How does a protein grip a surface that mixes oily side chains with charges? Nonpolar groups gain from being covered, but a charged group pulled out of water needs a polar partner in return. That is the problem posed by this site on a DUF5615 domain-containing protein from Gammaproteobacteria, and the binder facing it is a nanobody. All structures and outcomes here are computed, so any change in binding is a prediction rather than a measurement.

Target: MRILLDENLPRKLKQAFPGHLVTTVGEMVWAGKKNGELLKLAEEVFEVLVTVDKSIQYQQNFTNRQLILVTLIVAHNQISYLLPLIPRVLKELQVAIPGQVINVGSP

Starting nanobody: DVQLVESGGGVVQPGGSLRLSCVASGYSLSDMIIGWYRQAPGKEREKVAHITHLDMTVYADSAKGRFTISRDESKNTVYLQMNSLRPEDTAAYYCRALGFDTVKYYWGQGTLVTVSS

Predicted structure:
């Protein structure tokens, strides 16, 4: 799948998605976009947006979008806290459909 | 703002090929996503292919393996090479741009493609 990592995720996380094409908001030159603007750009090219911003799913409508939202729930936005979640993200993506909102985390 | 001019449409026989061009002005290819939509008579407009400034491409299932989207940044132009054309490819083909700054859609006037014996 084509996966977009939002600008707040560490770049090293790109390597955690074997078999997928992973690009960052920074690489696309989309840094600083408002969430609605980012989603409009992202759904044209990407199938998945991965974020730590819990508010996106409540402030944005995914029902009609061609984009899957994955929200990572972590105590700290650091690679050591994010990496353990990725195997479960990959499993969820195997059965995910466009417009689905997925939360993955360690409560 | 952004102006898009399509060309390359015409009448071809089944199995033939056409290359569509979309010349953009007022904005650089490095700052937008450009692609092709089509609308057959009595049908809704549908996505065909898009390309980004990083040469990332997206194709509709109906286009995969037959159509190739490409860009030439020096000419600010996006191409759609259409091979193995079928009668169901008959449609008006529209270039569409999505600019990174404005986050707005810009449309060309369209070019007609007719595939018939």
């Amino acid at each position: 799948m084509r996966i977009l990592l939002d600008e707040n995720l560490p770049r090293k996380l790109k390597q955690a998605f074997p078999g997928h094409l992973v690009t960052t908001v920074g690489e696309m030159v989309w840094a600083g976009k408002k969430n609605g603007e980012l989603l409009k750009l992202a759904e044209e090219v990407f199938e998945v947006l991965v974020t730590v911003d819990k508010s996106i799913q409540y402030q944005q409508n995914f029902t009609n979008r061609q984009l899957i939202l994955v929200t990572l729930i972590v105590a700290h936005n650091q690679i050591s806290y994010l990496l353990p979640l990725i195997p479960r993200v990959l499993k969820e993506l195997q059965v995910a459909i466009p417009g689905q909102v997925i939360n993955v985390g360690s409560p | 703002d952004v102006q898009l001019v399509e060309s390359g449409g015409g009448v071809v026989q089944p199995g033939g090929s056409l290359r569509l061009s979309c010349v953009a002005s007022g904005y650089s290819l490095s700052d937008m996503i450009i692609g092709w939509y089509r609308q057959a008579p009595g049908k809704e407009r549908e996505k065909v292919a898009h390309i980004t400034h990083l040469d990332m491409t997206v194709y509709a299932d109906s286009a995969k393996g037959r159509f190739t989207i490409s860009r030439d940044e020096s000419k600010n132009t996006v191409y759609l090479q259409m091979n193995s054309l079928r009668p169901e490819d008959t449609a008006a083909y529209y270039c569409r741009a999505l600019g990174f700054d404005t986050v707005k859609y810009y449309w060309g006037q369209g070019t007609l493609v007719t595939v018939s014996s």

Numbering runs sequentially along each chain, without an antibody scheme. The target offers nonpolar M28, W30, L41, V45 and F46 alongside charged K33, E37, K40 and E44. The nanobody's CDR2 lies over M28 and V45, while its CDR3 reaches from W30 to E44. Each mutant changes the nanobody and is compared with the parent, the best design so far.

## Mutant 1: L98→I, F100→H

With L98→I and F100→H in CDR3, the mutant ranks lower than the parent. In the parent, L98 rests against target L41 and E44, while F100 lies on W30 and makes a backbone hydrogen bond to K33. Isoleucine branches closer to the backbone and histidine is more polar, so either could spoil the fit, but the mutant cannot be placed reliably enough to tell.

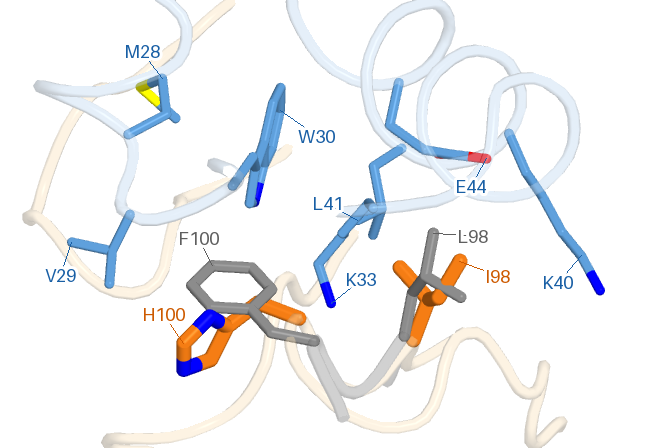
L98→I and F100→H near target W30, K33, L41 and E44, with old side chains gray, new ones orange and target residues blue. These views use one predicted model apiece and draw its polar contacts as dashes; the description keeps to bonds found in a majority of the models.

## Mutant 2: L54→T, V58→L

The CDR2 pair L54→T and V58→L is expected to give a weaker binder. L54 only grazes target E27 and M28, whereas V58 sits against V45. A longer leucine might crowd that spot, though the mutant's position is uncertain and the threonine may also be responsible.

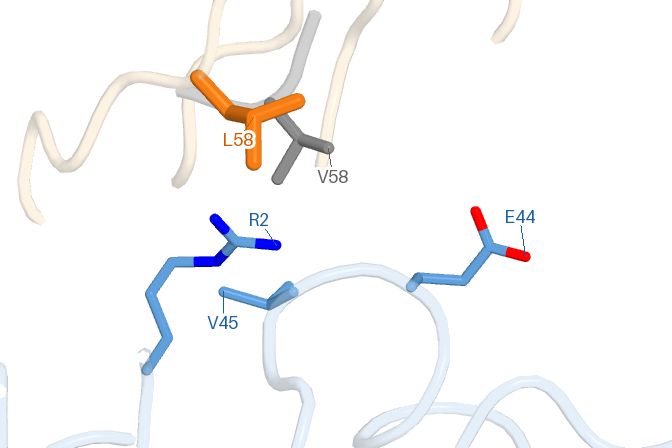
V58→L beside target R2, E44 and V45.

## Mutant 3: G99→L, K104→E

G99→L with K104→E, both in CDR3, scores above the parent and replaces it. Before and after, residue 99 just brushes target L41 and residue 104 just brushes K40, so contacts do not explain the gain. Replacing glycine may steady the loop, and glutamate may suit the nearby lysine better than another positive charge does.

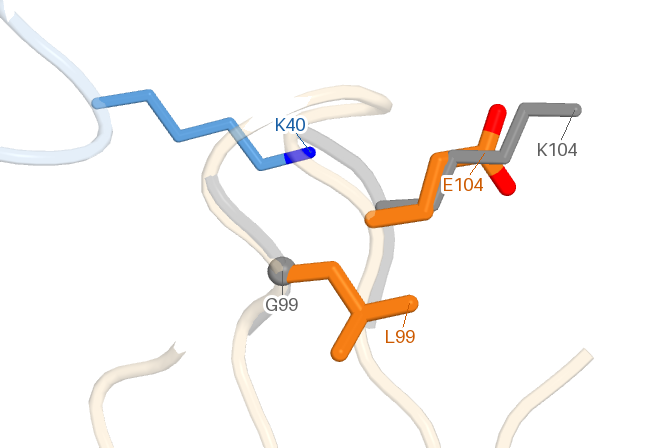
G99→L and K104→E, shown with target K40.

## Mutant 4: V103→S, Y105→N

Combining V103→S and Y105→N in CDR3 lowers the ranking. V103 nestles among target E37, K40 and L41, with a backbone hydrogen bond to K40; serine hardly reaches them. Y105 leans on K40 and hydrogen-bonds to E44, while asparagine holds no lasting contact. Binder V58 and F100 also lose packing. The smaller, polar pair probably leaves too much of the helix uncovered, despite a new bond from binder T57 to target R2.

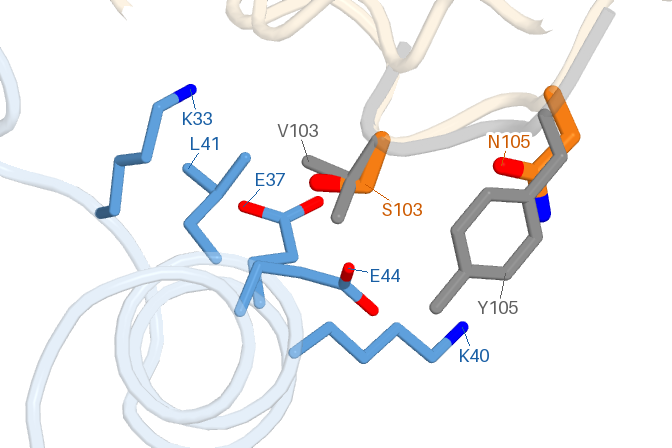
V103→S and Y105→N along target E37, K40, L41 and E44.

## Mutant 5: T52→F, V103→A

The mutant carrying T52→F and V103→A scores far below the parent. T52, in CDR2, fits against target M28 and V45, where a phenyl ring may be too large. Alanine would offer less surface to E37, K40 and L41. With no dependable model of the complex, both explanations remain inferences.

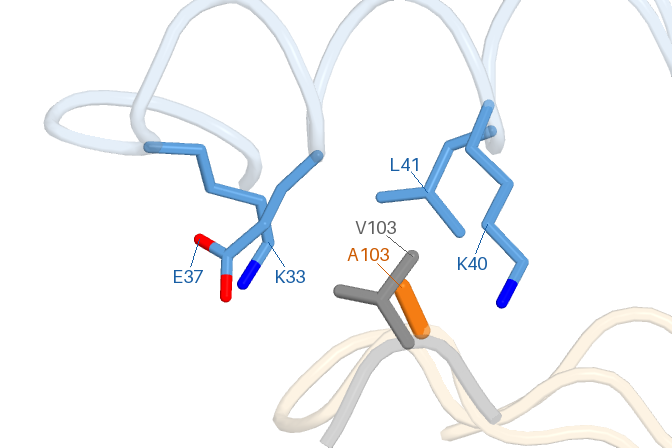
V103→A among target K33, E37, K40 and L41.

## Mutant 6: V58→N

V58→N ranks about level with the parent, which stays. Valine's contact with target V45 gives way to a faint touch on R2, and binder I33 and M56 lose packing on W30 and V45, respectively. A nonpolar side chain at position 58 therefore seems dispensable.

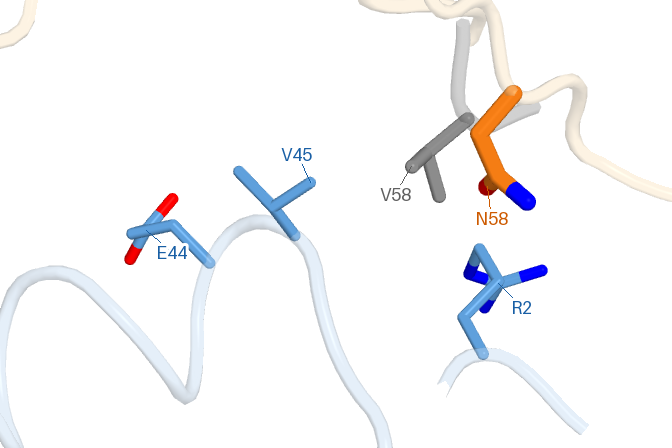
V58→N next to target R2, E44 and V45.

## Mutant 7: H50→R

H50→R in CDR2 is expected to make a stronger binder, and is carried forward. In this parent, histidine scarcely reaches target E44. The longer, positively charged arginine lies against it, forms a salt bridge and hydrogen-bonds to its backbone. Binder Y37 also bonds to E44, and L98 gains contact with target K40, although M56 leaves V45. Better polar partners for the glutamate are the likely source of the gain.

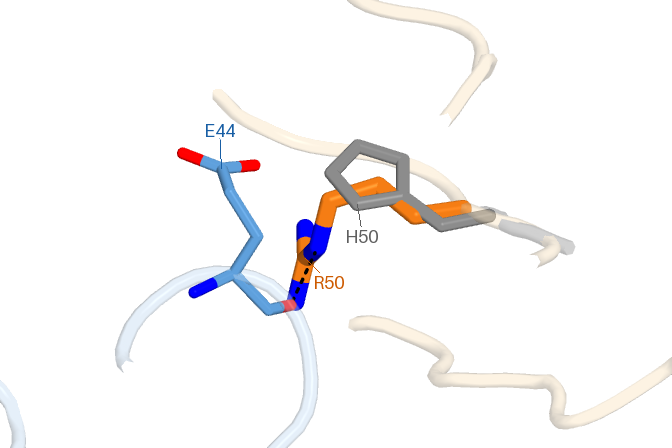
H50→R facing target E44.

## Mutant 8: H53→E, V103→Y

Together, H53→E and V103→Y rank far lower than the parent. H53, in CDR2, covers target M28 and hydrogen-bonds to its backbone. Glutamate normally cannot donate such a bond and would bring negative charge near E27, while tyrosine may overfill valine's place by K40 and L41. No trustworthy placement emerges to test either idea.

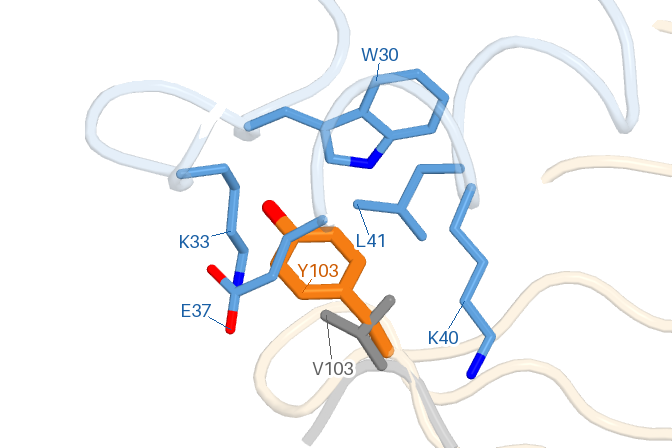
V103→Y laid onto the parent's pose, with target W30, K33, E37, K40 and L41.

## Mutant 9: L99→R, D101→Y

L99→R plus D101→Y in CDR3 scores about the same, so the parent is kept. Arginine gives up leucine's light touch on target L41, and binder L98 comes away from K40. Where D101 only skims K33, Y101 makes a backbone hydrogen bond to it. The effects may cancel, or each may be small.

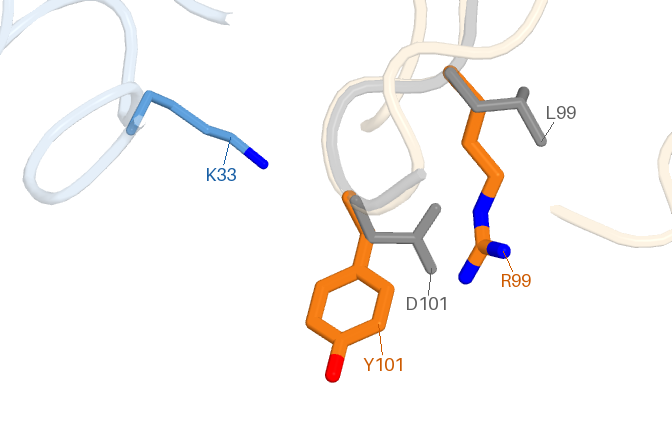
L99→R and D101→Y, shown with target K33.

## Mutant 10: H53→R, M56→L

With H53→R and M56→L in CDR2, the mutant ranks higher and becomes the parent. Arginine loses histidine's bond to the target M28 backbone but spreads across M28 and V29. Leucine keeps methionine's contacts with M28 and F46 and adds L21, while binder I33 gains target L41. Broader nonpolar coverage plausibly outweighs some lost contacts at E44 and M28, though neither change can be credited alone.

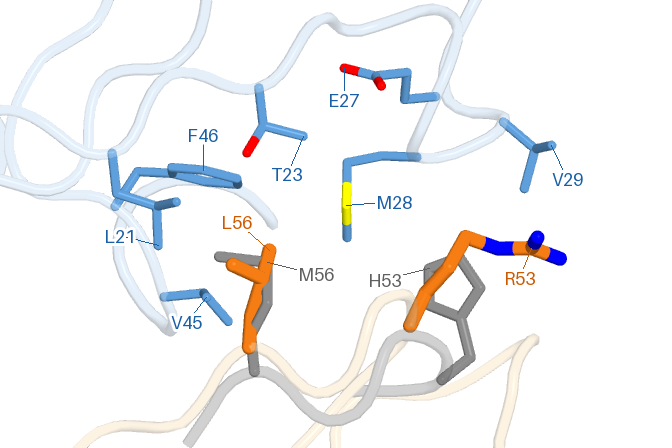
H53→R and M56→L over target L21, M28, V29 and F46.

## Mutant 11: D101→G

D101→G is expected to yield a much weaker binder. In this parent, D101 makes a backbone hydrogen bond to target K33; the mutant has no reliable placement. Since tyrosine is tolerated here in mutant 9, the acid itself seems unnecessary. Glycine's flexibility may instead unsettle the loop.

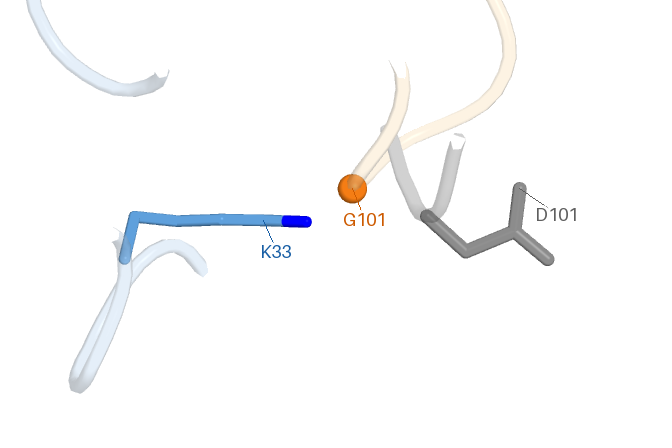
D101→G laid onto the parent's pose, beside target K33.

## Mutant 12: L54→I, V103→Y

Pairing L54→I with V103→Y drops the ranking sharply. Yet isoleucine settles onto target M28, which leucine only grazes, and tyrosine keeps valine's contacts while adding hydrogen bonds to K33 and E37. Binder Y105 also bonds to E44, but R53 and L56 both leave M28. That rearrangement may be the cost; added contacts do not guarantee a better design.

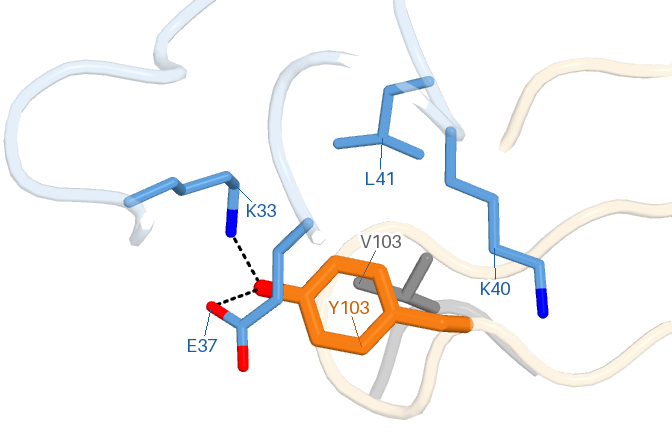
V103→Y against target K33, E37, K40 and L41.

## Mutant 13: R53→P

R53→P scores far below the parent. Proline keeps none of arginine's packing on target M28 and V29. Binder T52 and L54 move onto M28, but L56 leaves it, and I33 loses L41 and E44. The short, rigid ring probably both uncovers the patch and reshapes CDR2.

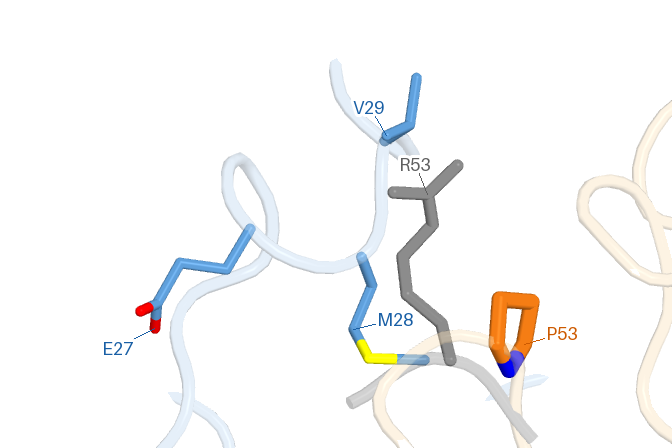
R53→P near target E27, M28 and V29.

## Mutant 14: R50→N

After R50→N the ranking is essentially unchanged, and arginine stays. Asparagine replaces the salt bridge and backbone bond to target E44 with a neutral hydrogen bond. Binder L98 loses contact with E44, but framework K47 forms a salt bridge to it. The glutamate apparently needs good partners, without requiring that position 50 supply the charge.

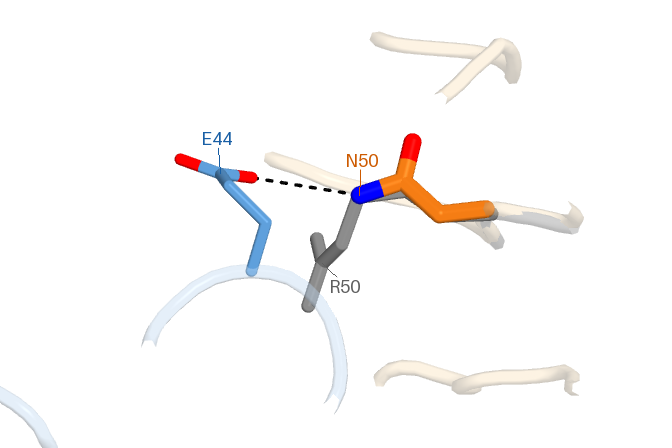
R50→N opposite target E44.

## Mutant 15: F100→Y

The F100→Y mutant is expected to be a weaker binder. Tyrosine preserves the packing on target W30 and the backbone bond to K33 but loses V29, while binder T52 gains M28. The added hydroxyl finds no evident partner and may shift the ring within its nonpolar surroundings.

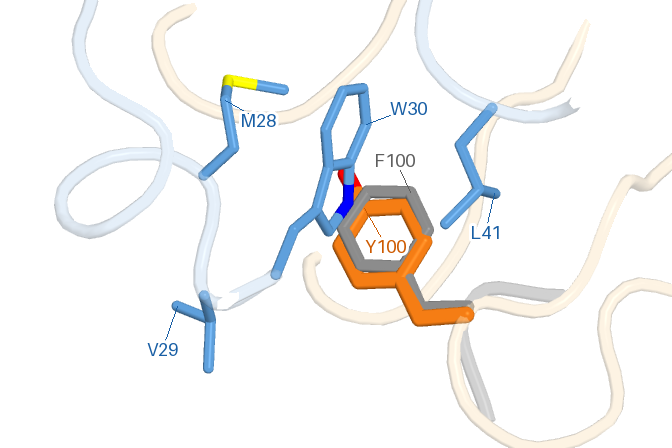
F100→Y beside target M28, V29, W30 and L41.

## Mutant 16: L99→Y

L99→Y ranks far lower than the parent. Leucine's slight contact with target L41 disappears, and binder L56 loses L21, which hardly explains so large a drop. Arginine also lacks contact here in mutant 9, without an overall penalty, so the bulky ring may disturb CDR3 itself.

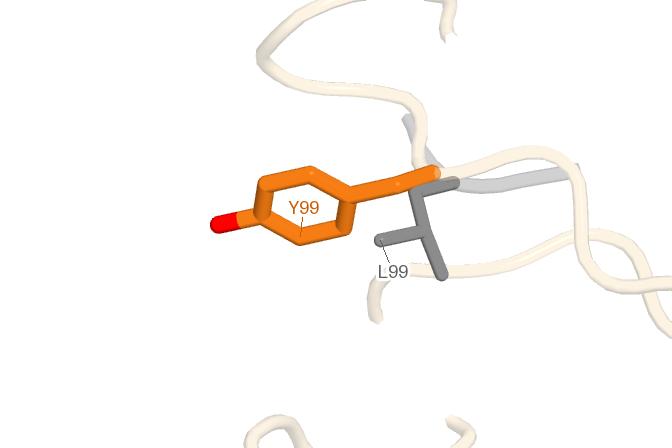
L99→Y, with no target residue close enough to be drawn.

## What the target asks of a binder

The best design is mutant 10, which carries H50→R, H53→R, M56→L, G99→L and K104→E and ranks far higher than the start.

Final nanobody: DVQLVESGGGVVQPGGSLRLSCVASGYSLSDMIIGWYRQAPGKEREKVARITRLDLTVYADSAKGRFTISRDESKNTVYLQMNSLRPEDTAAYYCRALLFDTVEYYWGQGTLVTVSS

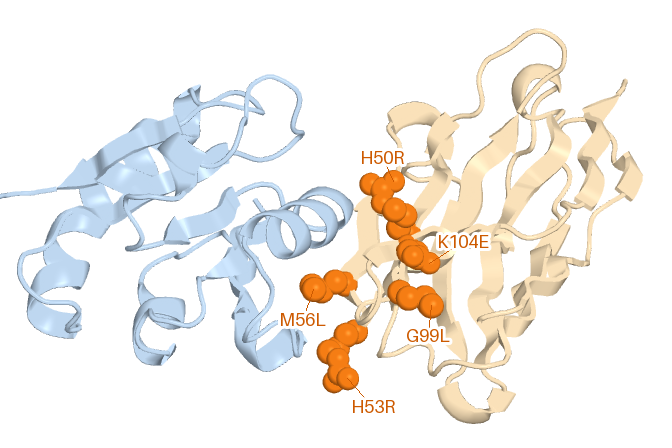
The final complex, with the target pale blue, the nanobody pale orange and side chains that differ from the start as orange spheres.

The predictions favor polar partners around target E44, supplied here by binder R50 and R96, with asparagine acceptable at 50. They favor nonpolar coverage nearby: binder I33 and L98 on target L41, T52 on V45, the long R53 side chain across M28 and V29, and L56 on L21, M28 and F46.

In CDR3, they favor phenylalanine at 100 against target V29 and W30, backbone bonds to K33 and K40, and compact V103 with aromatic Y105 along the K40 helix. Every mutant altering 103 ranks lower, although each carries a second change. Binder L99 and E104 are favored as a pair despite little contact, and position 58 tolerates asparagine.

The clearest things to avoid, according to the single changes, are proline at 53, glycine at 101, and tyrosine at 99 or 100.